The target is a bacterial four helix bundle protein.

Target sequence: MPFLFENLKVYQKAIVFADEASTLTEDFRRGTCYLADQLNRASLSIAANIAEGNNRFQKADRIHFFRIARGSAFECVSIIELCKRKQLISEEVCSKFKENLDEIGKMLTGLIQFK

Starting binder sequence: GPTEEDYQDGLKEFSDHVNSAGEALEAGQITAEKEAIYLGIARKLLKRRFPDADVESLPDYRRAEELRREAERQ

Structure prediction before any mutation:
């Protein structure tokens, strides 16, 4: 088992991120609901894949799911950037969300590279 | 428009979220509050695609809600 404490921290951070994304997207205008849905789906995927990895005994299996979770975090970055380009969110909000995703991504990279 | 297969895939995805979160709660990996947040987002996502989805009657969902309420009483 890798560091259970760090696995739980990144898992809980992913849930908090998904909650903030859900709140952010509640007021997206008609015609852009597809971006809200894409962001919320990708953000839930971060948490789901961390949870799946946390339940695996084999190291290779854990790394596989943590890599998928990190990929979902990168997908969220792309979606957040598009939301900014469509003026659904401000530059400040975009930067805040990308900073949170960067932290989650770095934590997942640490778990992937551990030993 | 969504097909019956799309709807069943959506229900399975939601059920997978419910089961994953329930296992995490039972394992002490998340709090009841965080489980509620996670499942609330998953439910909203499903209902945006399928407004008539009856998620509240799903056995897995009802069990997860009961476990969460029990955890909150602690």
């Amino acid at each position: 088992m890798p560091f259970l404490f760090e696995n739980l921290k990144v898992y809980q951070k992913a849930i908090v991120f998904a909650d903030e994304a859900s709140t952010l997207t509640e007021d997206f205008r008609r015609g852009t609901c597809y971006l809200a849905d894409q962001l919320n789906r990708a953000s839930l995927s971060i948490a789901a894949n961390i949870a799946e990895g946390n339940n695996r005994f084999q190291k290779a299996d854990r790394i596989h799911f943590f890599r998928i979770a990190r990929g979902s975090a990168f997908e969220c970055v792309s979606i957040i950037e598009l939301c900014k380009r469509k003026q659904l969110i401000s530059e400040e909000v975009c930067s805040k969300f990308k900073e949170n995703l960067d932290e989650i991504g770095k934590m997942l990279t640490g778990l992937i590279q551990f030993k | 428009g969504p097909t019956e297969e799309d709807y069943q895939d959506g229900l399975k995805e939601f059920s997978d979220h419910v089961n994953s979160a329930g296992e995490a709660l039972e394992a002490g990996q998340i709090t009841a509050e965080k489980e509620a947040i996670y499942l609330g987002i998953a439910r909203k996502l499903l209902k945006r695609r399928f407004p008539d989805a009856d998620v509240e009657s799903l056995p897995d969902y009802r069990r997860a809600e009961e476990l969460r309420r029990e955890a909150e009483r602690q």

All structures and binding outcomes described here are computed predictions, not measurements.

## Round 1: I41→S

Serine replaces I41, which lies in the binder's second helix against target A18, D19, S22 and L44. The predicted loss relative to the parent, here the starting design, is large. No reliable complex emerges, probably because a small polar side chain cannot fill this patch.

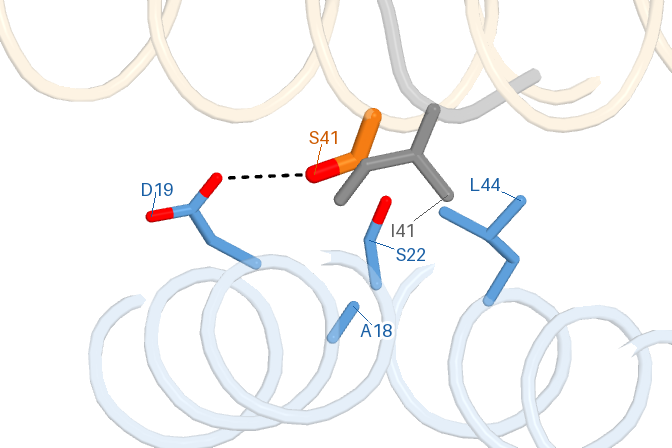
I41→S beside target A18, D19, S22 and L44, with the old side chain gray, the new one orange and target residues blue. Only one of the repeated predictions is pictured each time, with dashes for its possible hydrogen bonds; only those that persist from model to model count as bonds in the text.

## Round 2: K44→E and L45→S

In the parent's second helix, K44 forms a salt bridge with target E26, and L45 rests against target D37, N40 and R41. Substituting both is predicted to impair binding severely, leaving the binder's placement uncertain. Charge repulsion, lost packing or both could be responsible.

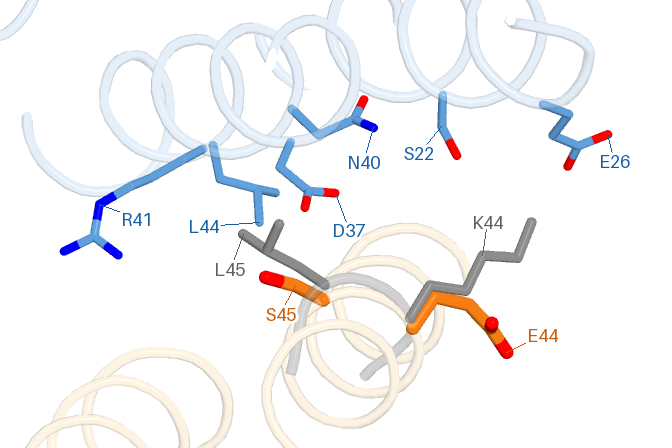
K44→E and L45→S on the parent's pose, near target E26, D37, N40 and R41.

## Round 3: K34→D

Aspartate replaces K34, which contacts target Q12 and I15 from early in the second helix. Predicted binding is much weaker, with no dependable docking. Lysine's long aliphatic stem probably supplies packing that aspartate cannot.

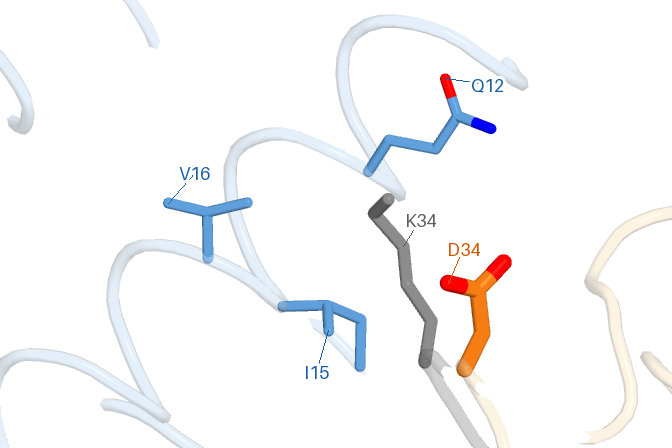
K34→D beside target Q12, I15 and V16.

## Round 4: A24→T

A24, a first-helix residue lying against target Y11, becomes threonine. The modelled interface deteriorates sharply and loses definition. The space beside the aromatic ring may be too tight for a branched side chain.

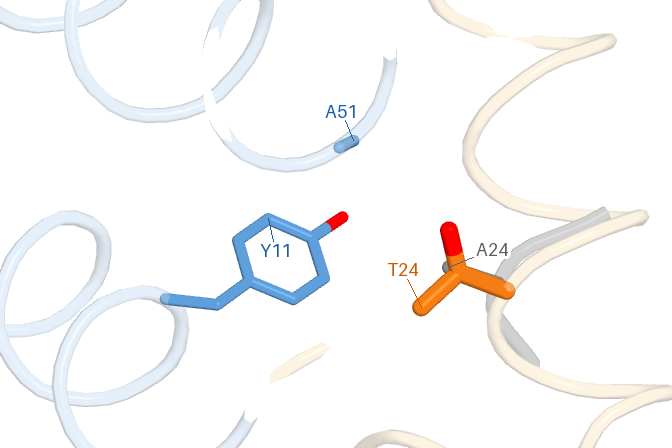
A24→T on the parent's pose, near target Y11 and A51.

## Round 5: I41→E

Glutamate takes the place of binder I41, which touches target A18, D19, S22 and L44. A large predicted loss follows, without a credible pose. Burying a carboxylate near target D19 is likely costly and, like serine, sacrifices hydrophobic contact.

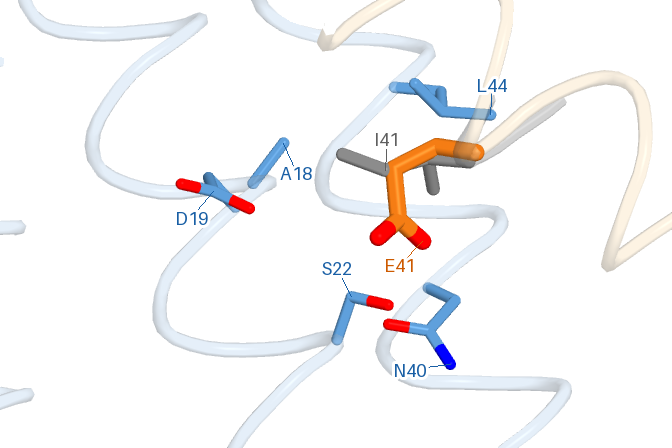
I41→E on the parent's pose, near target A18, D19, S22 and L44.

## Round 6: E13→R

This substitution reverses the charge of E13, the first-helix salt-bridge partner of target R41. It is predicted to be very harmful. The binder finds no clear position, plausibly because two arginines now repel where opposite charges attracted.

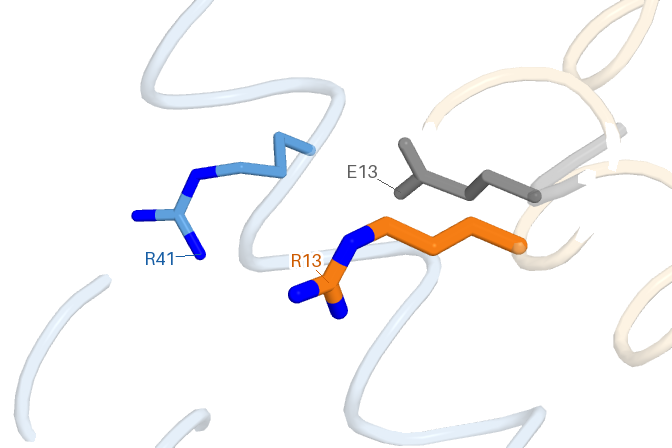
E13→R beside target R41.

## Round 7: A21→I and Q29→L

In the parent, first-helix A21 grazes target Y11, while loop residue Q29 contacts target L8 and Y11 and makes a backbone hydrogen bond to target Q12. With both substituted, predicted binding is far weaker and the arrangement uncertain. Crowding around Y11 or an altered loop could explain this, but the two effects cannot be separated.

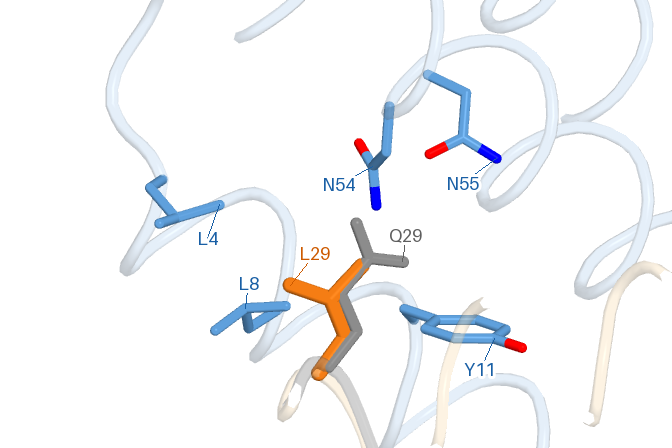
Q29→L on the parent's pose, near target L8, Y11, N54 and N55.

## Round 8: L45→R

Arginine replaces binder L45, which sits against target D37, N40 and R41. The change is predicted to impair binding greatly, and no convincing complex forms. Despite the nearby aspartate, the site seems to prefer nonpolar packing, and target R41 may repel the added charge.

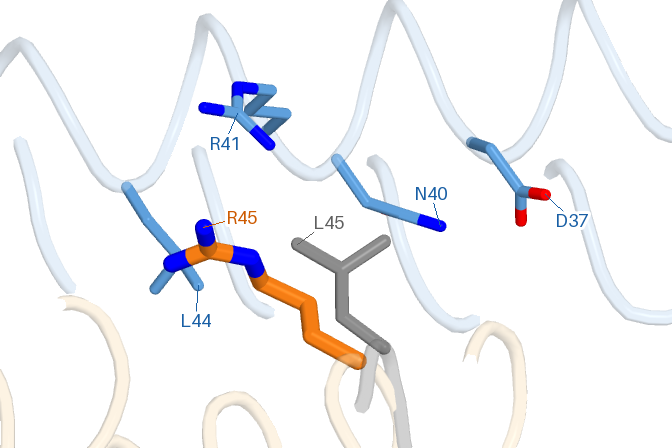
L45→R on the parent's pose, near target D37, N40 and R41.

## Round 9: H17→S and I37→K

The parent's H17 brushes target L44 and A48 from the first helix, and its I37 meets target I15 and D19 from the second. The paired substitutions bring a large predicted loss and an unresolved pose. Either may thin the packing, serine by removing bulk and lysine by replacing a branched hydrophobe with a flexible, charged chain.

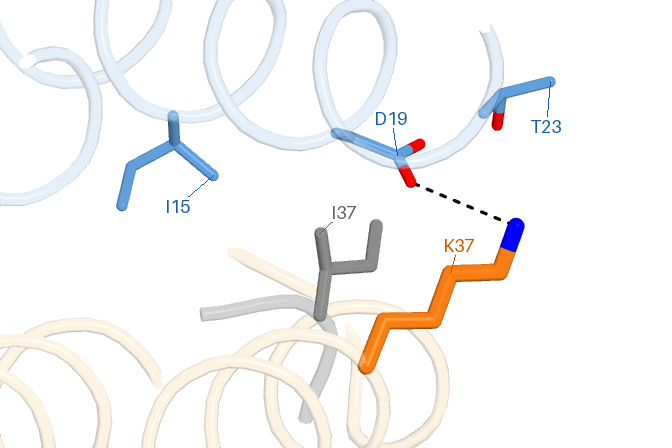
I37→K beside target I15, D19 and T23.

## Round 10: K34→E and R48→D

Two second-helix residues turn acidic: K34, which touches target Q12 and I15, and R48, which forms a salt bridge with target D37. The modelled interface deteriorates severely, with no settled geometry. Repulsion from D37 is a plausible contributor, although losing the lysine may also matter.

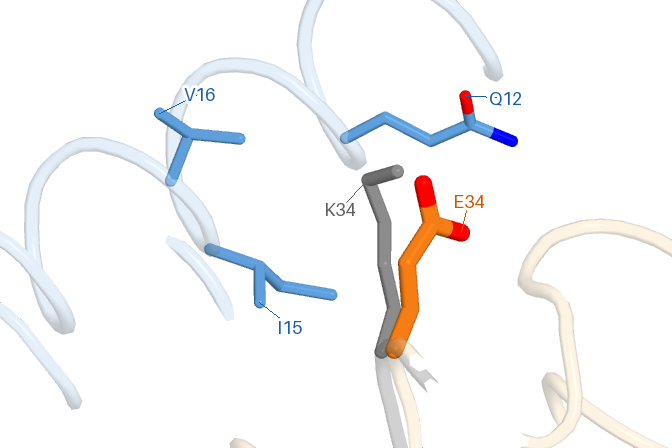
K34→E on the parent's pose, near target Q12, I15 and V16.

## Round 11: R48→E

Binder R48, the partner of target D37, now changes alone to glutamate. Predicted binding is much weaker, and the binder cannot be placed reliably. Reversing this one charge is enough, presumably because a salt bridge gives way to two opposed acids.

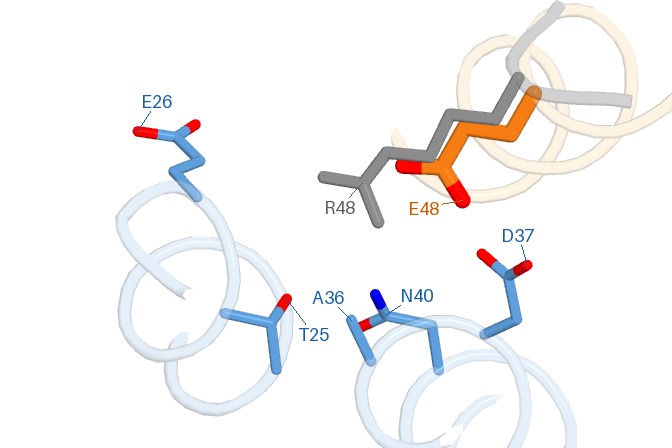
R48→E beside target E26, A36, D37 and N40.

## Round 12: S20→I

Isoleucine replaces S20, a first-helix residue in marginal contact with target A51. The predicted gain is large, and this variant becomes the parent. I20 lies against target A48 and E52, while binder Q29 gains a hydrogen bond to target N55. The larger hydrophobe probably covers surface that serine left open, namely alanine's methyl group and glutamate's aliphatic stem.

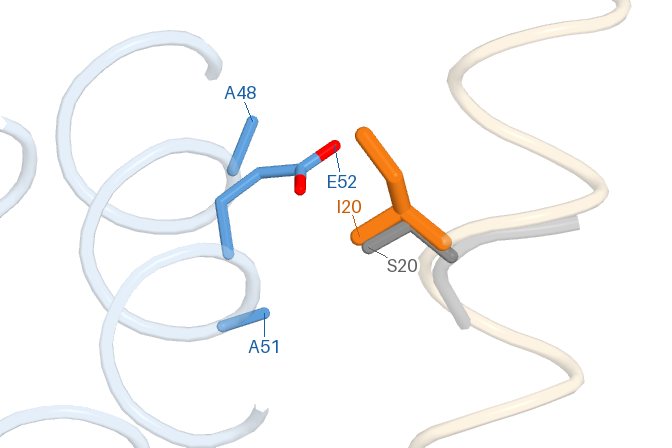
S20→I beside target A48, A51 and E52.

## Round 13: I41→R

In the new parent, I41 contacts target A18, S22 and L44. Arginine here is predicted to be very harmful, yielding no trustworthy pose. Small polar, acidic and basic replacements all fare poorly, which suggests that the site needs hydrophobic bulk.

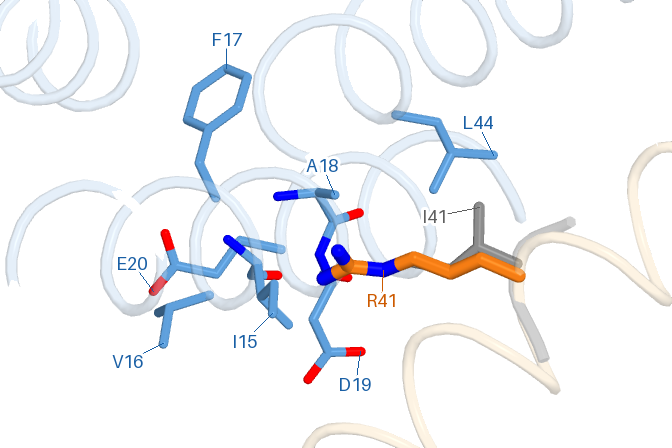
I41→R on the parent's pose, near target A18, D19 and L44.

## Round 14: V18→A

Alanine replaces V18, a first-helix residue with no persistent target contact. The substitution is predicted to improve binding and joins I20 in the parent. The alanine makes no lasting contact either, though binder R49 no longer sits near the like-charged target R41. Direct contacts do not explain the gain; alanine's greater helix propensity may contribute.

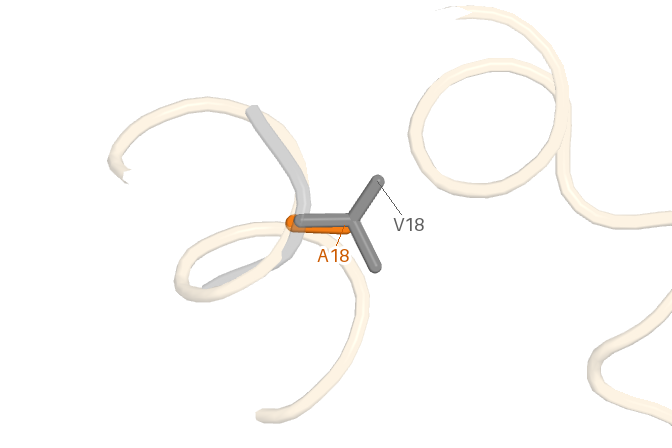
V18→A, with no target residue close enough to draw.

## Round 15: K34→N and R48→N

Asparagine replaces both binder K34, which lies against target Q12 and I15, and binder R48, which pairs with target D37. The result is a large predicted loss, so the parent is retained. N34 keeps only the I15 contact, N48 has no stable partner, and binder R49 again approaches target R41. Even without charge reversal, shortening these two basic residues together appears to cost useful interactions.

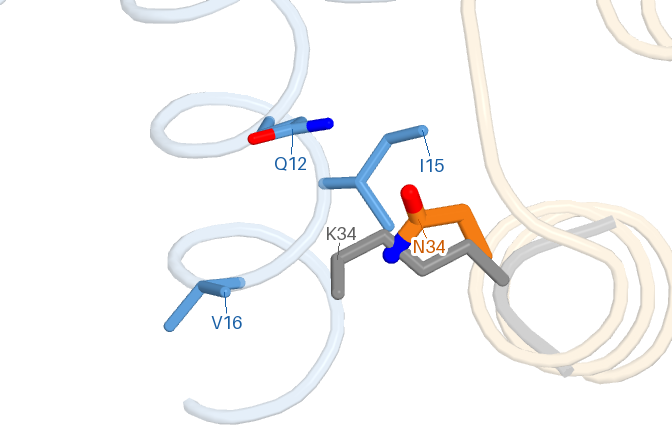
K34→N beside target Q12, I15 and V16.

## Round 16: N19→R and Y38→I

The parent's N19, in the first helix, has no consistent target contact, whereas Y38, in the second, touches target L44 and A47. With both substitutions the modelled interface improves, and both are kept. R19 forms a salt bridge with target E52, and I38 settles against target I15. Elsewhere, binder K44 gains a hydrogen bond to target S22, binder Q29 loses one to target N54, and binder I41 loses contact with target D19. The new charge pair, the more compact hydrophobe or both may account for the gain.

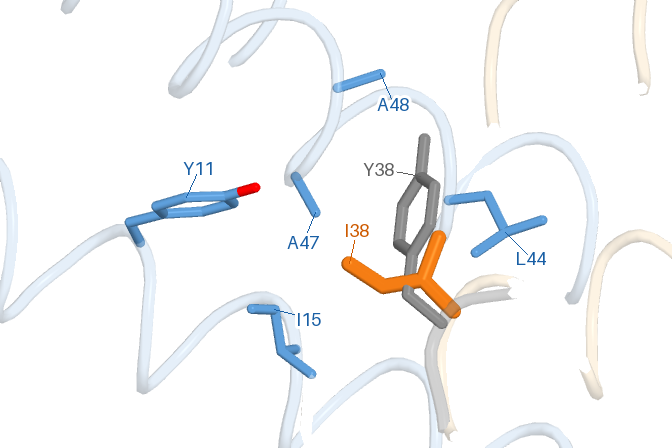
Y38→I beside target I15, L44 and A47.

## The resulting interface

The best design carries V18→A, N19→R, S20→I and Y38→I. Its interface is modelled with confidence, and its predicted binding is much stronger than that of the starting design.

Final binder sequence: GPTEEDYQDGLKEFSDHARIAGEALEAGQITAEKEAIILGIARKLLKRRFPDADVESLPDYRRAEELRREAERQ

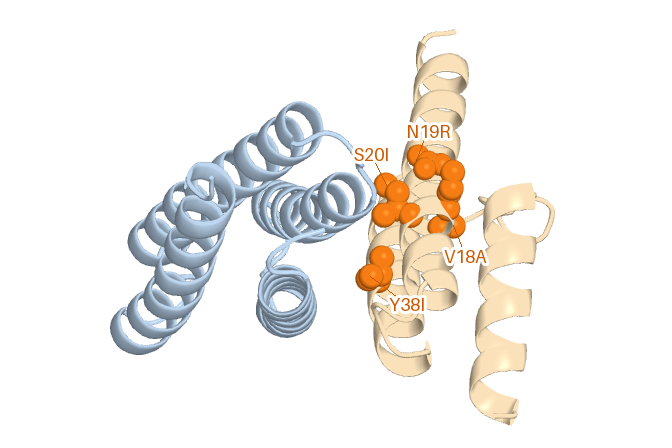
The final complex, with the target pale blue, the binder pale orange and side chains that differ from the start as orange spheres.

The predictions favor a hydrophobic center on the binder: I41 against target A18, S22 and L44, I20 against target A48 and E52, and L45 against target D37, N40 and R41. Binder I37 and I38 extend this surface, although neither is tested alone. Beside target Y11, which the binder's loop also contacts, position 24 appears best kept small, while position 34 suits a long lysine reaching target Q12 and I15.

Around this center, the predictions favor complementary charges, with binder E13, K44, R48 and R19 facing target R41, E26, D37 and E52, respectively. Single substitutions support E13 and R48, whereas the evidence for K44 and R19 comes from paired changes. Away from the contact surface, alanine is preferred to valine at binder position 18. The changes to avoid, on these predictions, are polar or charged residues at binder positions 41 and 45, branching at 24, a short side chain at 34, and reversed charges at the salt bridges.